# Nanobody substitutions against a ribonuclease P protein

The starting design is a 118-residue nanobody set against a helix and the neighbouring strands of the ribonuclease P protein component from Flavobacteriales.

Target: MDRTYNKHEKLKSQKLIEKLFTEGKSVSAYPLRLVFMETTFDDNVPIKTGVSASKRHFKKAVDRNRIKRLMREAYRLNKTIYFNNITTSYALMILYIGNSKPTYQQTEQSMNKLFKKFTNATSKETNNEKTT

Starting design: EVQLVESGGGLVQPGGSLRLSCAASDYTSELDNMGWYRQAPGKGREFVAAINKDGWEAYADSVKGRFTISRDNSKNTVYLQMNSLRAEDTAVYYCAAREETGPRLAYWGQGTQVTVSS

Predicted structure:
């Protein structure tokens, strides 16, 4: 479904999450941070993604859940643009690191900047290496 | 070079609780990830829990609901509250930390023994 964030695309594996903590690289576009790691998945899904909002800045669960919904929606609606040139598989965790409640538009704008930085950080896998 | 000092290990009966602490010093940049691993005799080192500077927490499935990681960024200290301890939790518990700009798994403590025995 074009509006779904399928369960196969969700990052839930303890081993993958541990590897993100130990091996992950990061880029930031305030108020978002992306932790990412190139890996392979048994189910051949190219990307698995999780979202998180910290209790440190948002004590109420309703606020954290709203922020996570905004991040998931921005990601889901734009993910085909984010990964159209990718040639390998990634595990991703998107963190909300800001201290104020965002709008959807702010979340989407920051998400787009975040994934431009991701593309730059993984640039050695561009189509230029495939046209020789 | 980052130094990590664990404390709080000991002998406890099944169903009991312990609180581990790990204090970091001599870091040159902000510590990002801090966490706990454990190693039982004759087994490999296994992940227990981690928390990053932004408050993102992760747990091994075997400890979810029983262990809680927390962190005081002002002191660069991480804590592990271990409740409902079982014999299979017996291990040396190691603190680990990673600087924001440093190598992946850069620094380890010397370990603290946790023994769960009747």
């Amino acid at each position: 479904m074009d509006r779904t964030y399928n369960k196969h695309e969700k990052l839930k594996s303890q081993k993958l999450i541990e590897k993100l903590f130990t091996e992950g690289k990061s880029v930031s576009a305030y108020p978002l941070r992306l932790v990412f790691m190139e890996t392979t998945f048994d189910d051949n899904v190219p990307i698995k993604t999780g979202v998180s909002a910290s209790k440190r800045h948002f004590k109420k669960a309703v606020d954290r859940n709203r922020i996570k919904r905004l991040m998931r929606e921005a990601y889901r609606l734009n993910k085909t643009i984010y990964f159209n040139n990718i040639t390998t598989s990634y595990a991703l965790m998107i963190l909300y690191i800001g201290n104020s409640k965002p709008t959807y538009q702010q979340t989407e704008q920051s998400m787009n900047k975040l994934f431009k930085k991701f593309t730059n950080a993984t640039s050695k896998e561009t189509n230029n290496e495939k046209t020789t | 070079e980052v130094q990590l000092v664990e404390s709080g290990g000991g002998l406890v009966q099944p169903g009991g609780s312990l609180r581990l602490s790990c204090a970091a010093s001599d870091y040159t940049s902000e510590l990002d990830n801090m966490g706990w691993y454990r190693q039982a005799p004759g087994k490999g080192r296994e992940f227990v829990a981690a928390i990053n500077k932004d408050g993102w927490e992760a747990y091994a499935d075997s400890v979810k609901g029983r262990f809680t990681i927390s962190r005081d960024n002002s002191k660069n200290t991480v804590y592990l509250q271990m409740n409902s301890l079982r014999a299979e939790d017996t291990a040396v518990y190691y603190c680990a930390a990673r600087e924001e700009t440093g190598p992946r798994l850069a620094y380890w403590g010397q370990g603290t023994q946790v023994t769960v025995s009747s």

Numbering is sequential along each chain, not by an antibody scheme. All structures and binding outcomes here are computed, and none is measured.

Binder N33, A50, W56 and A58 surround F21 of the target helix, while CDR3 meets the helix end at target T22, E23 and G24. Binder D32 and D54 form salt bridges with target R33 on a strand. This design is the initial lead.

## Trial 1: D32Y+D54Q

D32 (CDR1) and D54 (CDR2) both pair with target R33, and D54 also touches target S54 and I97. With D32Y+D54Q, predicted binding comes out far weaker than for the current lead. The variant cannot be placed reliably, perhaps because both charges facing the arginine vanish together.

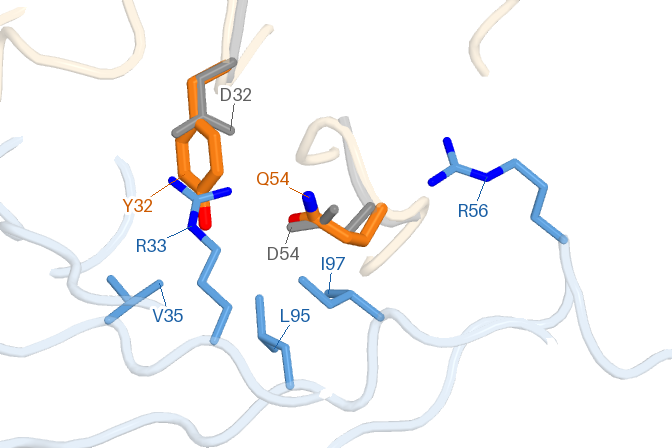
D54Q and D32Y overlaid on the earlier pose near target R33, R56 and I97, with old side chains gray, new ones orange and target residues blue. Here and below, any dashes link polar atoms that lie close in one sampled model; a bond that most other predictions lack is treated as absent in the text.

## Trial 2: N52L

N52 (CDR2) only grazes target F21, R33 and L95. With N52L in place, the binder is predicted to underperform the current lead by a wide margin. No dependable pose emerges, and such slight original contacts do not explain the loss.

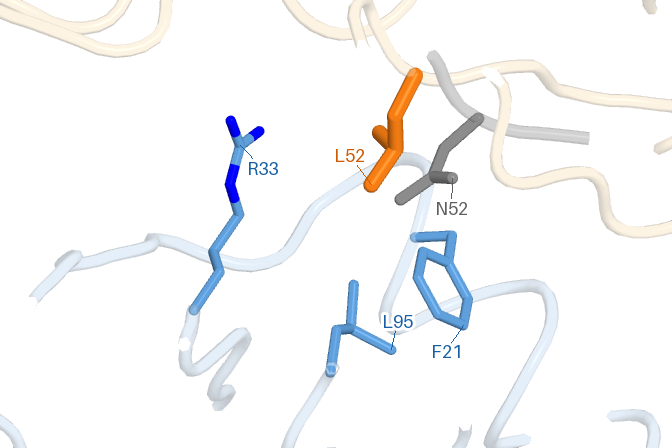
N52L beside target F21, R33 and L95.

## Trial 3: A50V+L105M

A50 (CDR2) rests against target F21, and L105 (CDR3) against target T22. The predicted binding outlook for A50V+L105M is strongly negative. The pose is unresolved. Branched valine may crowd F21, but its effect cannot be separated from that of methionine.

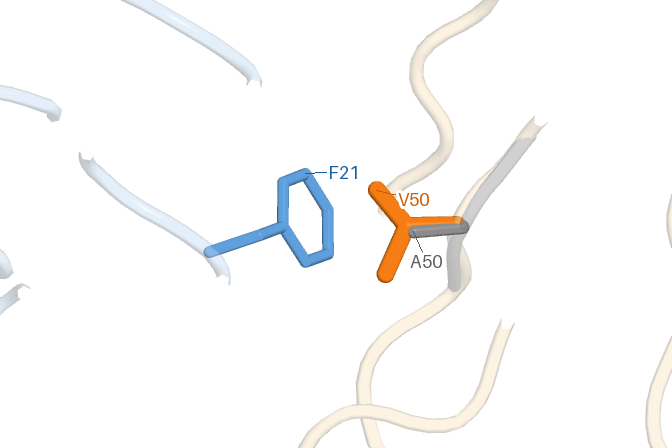
A50V overlaid on the earlier pose beside target F21.

## Trial 4: W56F+R98K

W56 (CDR2) covers a hydrophobic patch of target I17, L20, F21, V35, M93 and L95. R98 (CDR3) hydrogen-bonds to the backbone of target F21 and G24. Following W56F+R98K, the modelled complex shows greatly impaired binding.

F56 lies over target S52 to S54 and L95 to I97, and K98 keeps only the G24 bond. Binder A50 loses target F21, while binder K53 and D54 lose their backbone hydrogen bonds. CDR2 appears to shift without gaining enough in return.

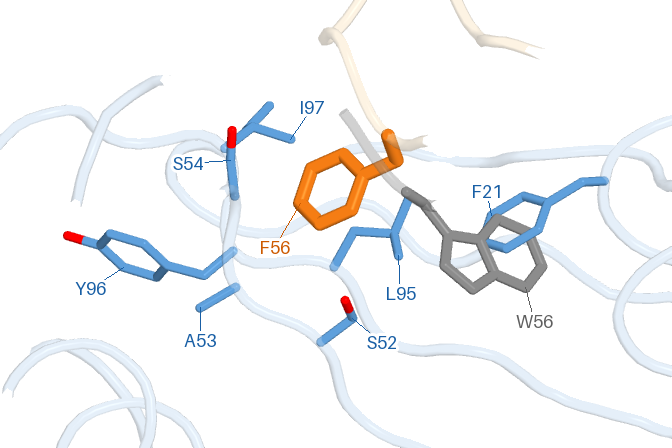
W56F with target F21, S52 to S54 and L95 to I97.

## Trial 5: W56F

Here only W56, which bridges the target's helix and strands, is replaced. With W56F applied, binding is expected to be sharply reduced. No reliable pose is found, suggesting that in this background the smaller ring cannot stand in for tryptophan.

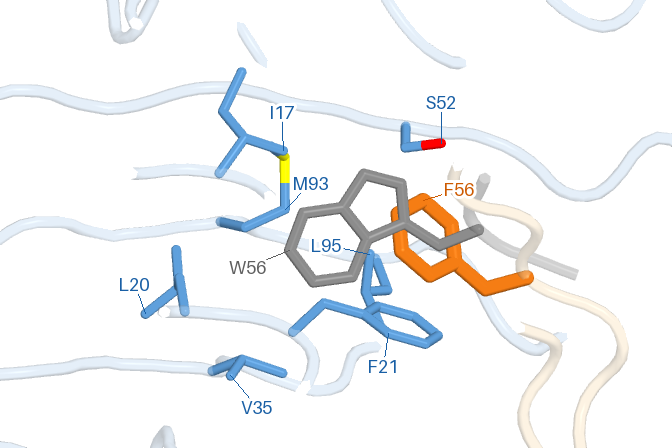
W56F among target I17, L20, F21, V35, M93 and L95.

## Trial 6: N33I+W56M

N33 (CDR1) touches target F21 and hydrogen-bonds to its backbone, while W56 fills the adjoining patch. For binding to the target, N33I+W56M is predicted to be highly detrimental. Placement is uncertain. Flexible methionine may replace a broad ring poorly, though isoleucine could also contribute.

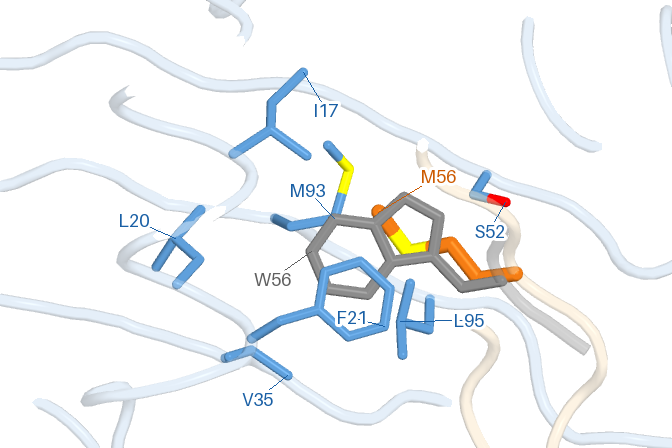
W56M overlaid on the earlier pose among target I17, L20, F21 and L95.

## Trial 7: A50V+W56F+R98L+R104L

A50, W56 and R98 all contact target F21, and R104 (CDR3) forms a salt bridge with target E23. With all four replaced, computed binding comes out far weaker than for the current lead. There is no trustworthy pose. The set includes W56F, already unfavorable alone, and neither leucine can make arginine's polar bonds.

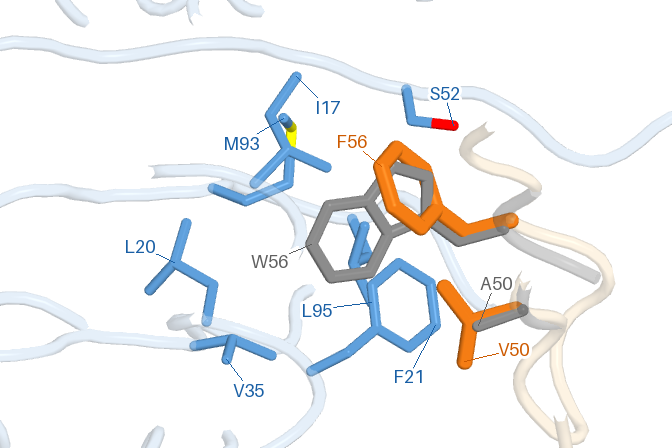
W56F and A50V overlaid on the earlier pose near target I17, F21 and L95.

## Trial 8: N33V+R98K

N33 and R98 both hydrogen-bond to the target backbone at the helix end. With N33V+R98K in place, the binder is predicted to outperform the current lead, and both substitutions are carried forward.

V33 lies against target F21 and K98 against target T22, while binder R104 stops packing against target E23. The original hydrogen bonds are gone, so close nonpolar contact may serve this surface better. Neither substitution is tested alone.

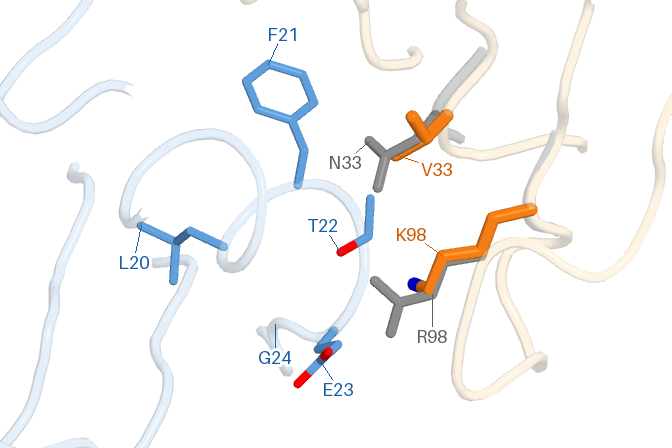
R98K and N33V beside target L20 to G24.

## Trial 9: P103T

P103 (CDR3) makes only glancing contact with target T22 and E23. The predicted outlook for P103T is positive, and this variant becomes the current lead. T103 brushes the same residues, so contacts do not explain the gain. Removing proline's backbone constraint may let the loop settle.

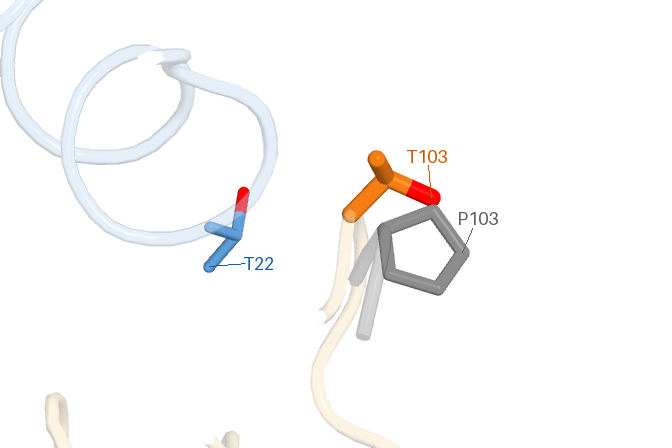
P103T near target T22.

## Trial 10: E30I+D54Y+W56F+A58L

E30 (CDR1) has no lasting target contact. D54 pairs with target R33 and touches target S54, L95 and I97. W56 spans the hydrophobic patch, and A58 (CDR2) meets target F21. Following these substitutions, the modelled complex shows improved binding, and all four enter the current lead.

Y54 lies against target R33 and I97, while F56 covers target F21, S52 to S54 and L95 to I97. L58 reaches target I17, E18 and F21, and I30 makes no steady contact. Binder V33 moves from target F21 to T22, binder N52 settles against target F21, and binder Y59 gains a backbone hydrogen bond to target Q14. Binder Y37 and F47 lose contacts with target E18 and Q14, respectively.

Leucine may cover helix surface that the smaller ring leaves open, which could explain why F56 is accommodated here but not earlier. No single substitution can be credited.

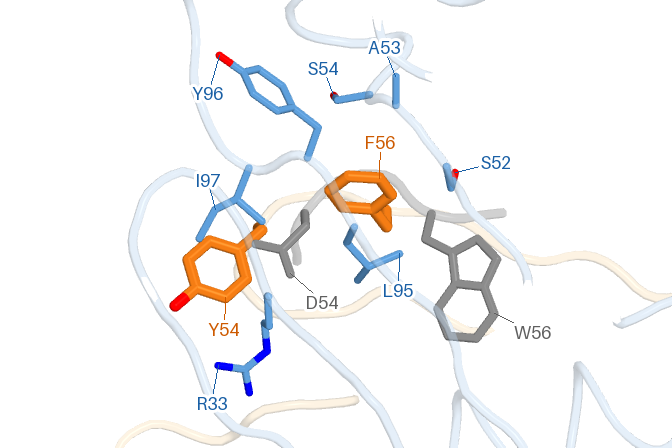
W56F and D54Y with target R33, S52 to S54 and L95 to I97.

## Trial 11: Y54L+F56W

Y54 rests on target R33 and I97, and F56 on target F21 and the strands. With Y54L+F56W applied, binding is expected to be greatly reduced. W56 touches the same residues as F56, but L54 loses target I97, and a salt bridge from binder E100 to target R33 disappears. Leucine may support the arginine less well than a flat ring does.

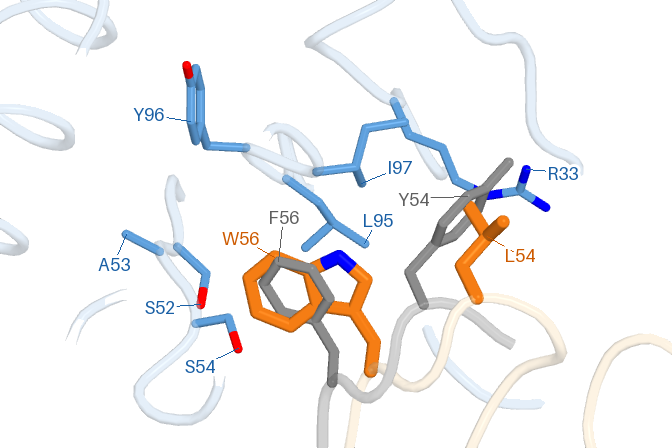
F56W and Y54L with target R33, S54, L95 and I97.

## Trial 12: A50F+Y54F+G102L+L105Q

A50 touches target F21, and Y54 touches target R33 and I97. In CDR3, G102 skims target G24 and L105 meets target T22. For binding, this set is predicted to be strongly detrimental.

F50 adds target E18 and F54 keeps tyrosine's partners, but neither L102 nor Q105 holds a contact. New hydrogen bonds form, yet binder D32 loses its salt bridge, V33 loses target T22 and N52 loses target F21. Added bulk at binder position 50 may displace its neighbours.

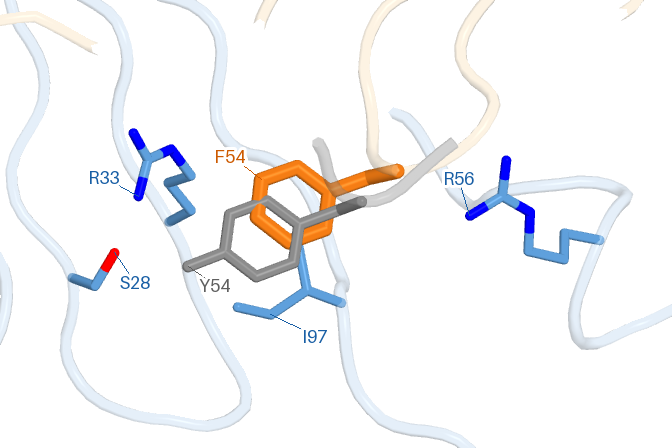
Y54F near target S28, R33, R56 and I97.

## Trial 13: N52L+Y54H

N52 now lies against target F21, and Y54 against target R33 and I97. With N52L+Y54H, predicted binding comes out weaker than for the current lead. Both new residues keep those partners, and H54 adds a hydrogen bond to target R33. However, binder A50 and F56 lose target F21, and binder V33 loses target T22, suggesting a looser hold on the helix.

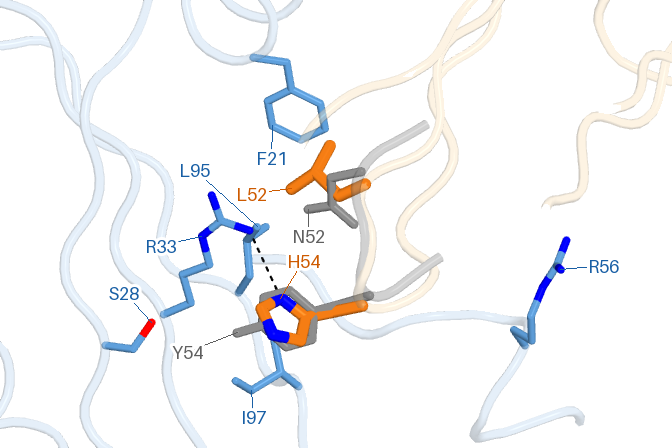
Y54H and N52L near target F21, R33, L95 and I97.

## Trial 14: G55Q+F56W

G55 (CDR2) sits at the fringe of target R56, next to binder F56 on the strands. With G55Q+F56W in place, the binder is predicted to fall far short of the current lead. Q55 hydrogen-bonds to target R56, but W56 lacks the contacts with target A53, Y96 and I97. Losing glycine's flexibility, enlarging the ring, or both may unseat the loop.

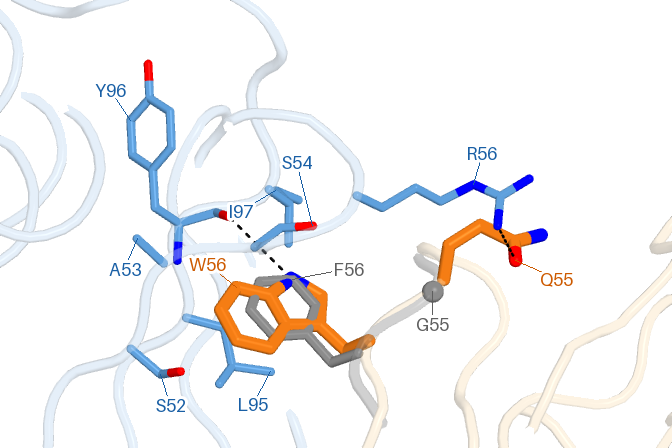
F56W and G55Q near target S52, R56, L95 and I97.

## Trial 15: S29R

S29 (CDR1) has no persistent contact with the target. The predicted outlook for S29R is about neutral, and the current lead is retained. R29 also stays clear of the target, probably leaving its charge with little influence.

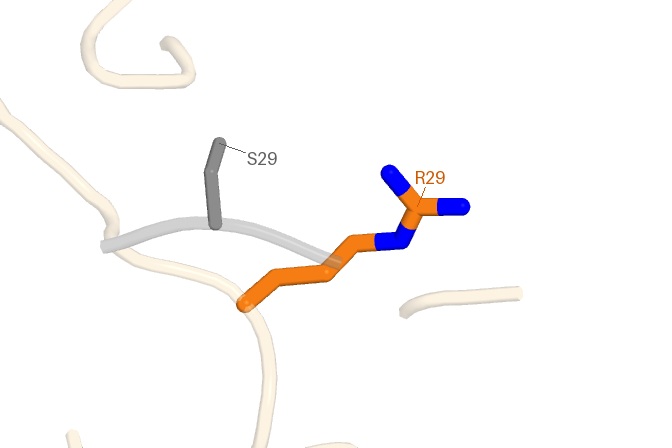
S29R, with no target residue near enough to draw.

## Trial 16: N52W+Y54D+F56W+E99W

N52 and F56 flank target F21, Y54 covers target R33 and I97, and E99 (CDR3) has no stable contact. Following these substitutions, the modelled complex shows severely impaired binding.

W52 reaches target F21, R33 and V35, D54 restores its salt bridge, and W99 finds no partner. W56 hydrogen-bonds to target S52 but otherwise keeps only L95. Binder V33 and F47 gain target F21, while binder V33 and K98 lose target T22. Two nearby tryptophans may compete for space.

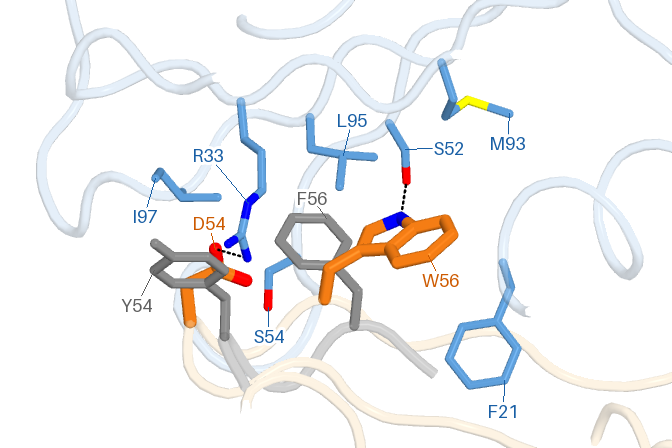
F56W and Y54D near target F21, R33, S52, L95 and I97.

## Trial 17: D32S+I51L+F56V+L105R

D32 pairs with target R33, I51 (CDR2) grazes target F21, F56 covers the strands, and L105 touches target T22. With this set applied, binding is expected to drop steeply. No credible pose remains, plausibly because a salt bridge and the central ring are removed together.

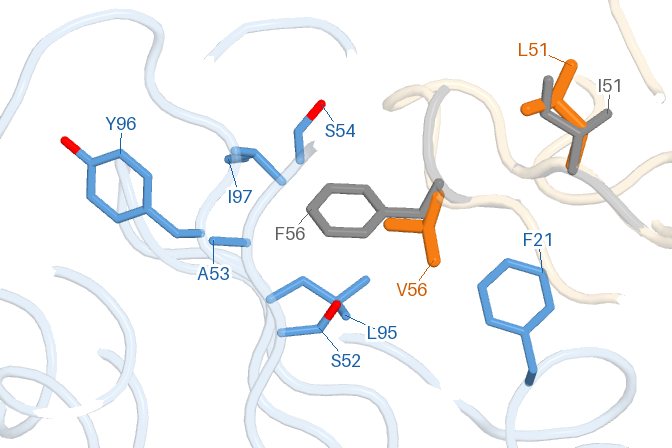
F56V and I51L overlaid on the earlier pose near target F21, S52, L95 and I97.

## Final design and target preferences

The overall best design comes from trial 10 and carries E30I+N33V+D54Y+W56F+A58L+R98K+P103T. Its predicted binding is far better than that of the start, and its interface is modelled with confidence.

Final design: EVQLVESGGGLVQPGGSLRLSCAASDYTSILDVMGWYRQAPGKGREFVAAINKYGFELYADSVKGRFTISRDNSKNTVYLQMNSLRAEDTAVYYCAAKEETGTRLAYWGQGTQVTVSS

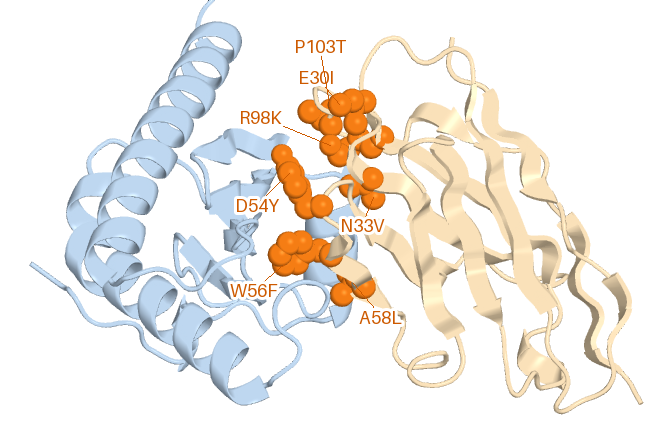
The final complex, with the target pale blue, the binder pale orange and side chains that differ from the start as orange spheres.

The predictions favor close packing around target F21, with small residues at binder positions 50 and 52 and leucine at 58. Binder position 56 is best served by an aromatic ring that suits its neighbours: tryptophan in the starting background, phenylalanine alongside Y54 and L58.

At target R33, the favored arrangement combines acidic binder D32 and E100 with Y54, which also covers target I97. At the helix end, binder V33, K98 and L105 gather around target T22, and binder T103, preferred to proline, lies against target K25 in the final model.

The predictions disfavor enlarging binder position 52, and they also disfavor combinations that enlarge position 50 or 55, remove D32, replace L105 or make position 56 non-aromatic. An added hydrogen bond or salt bridge does not appear to compensate for lost packing on the helix and strands.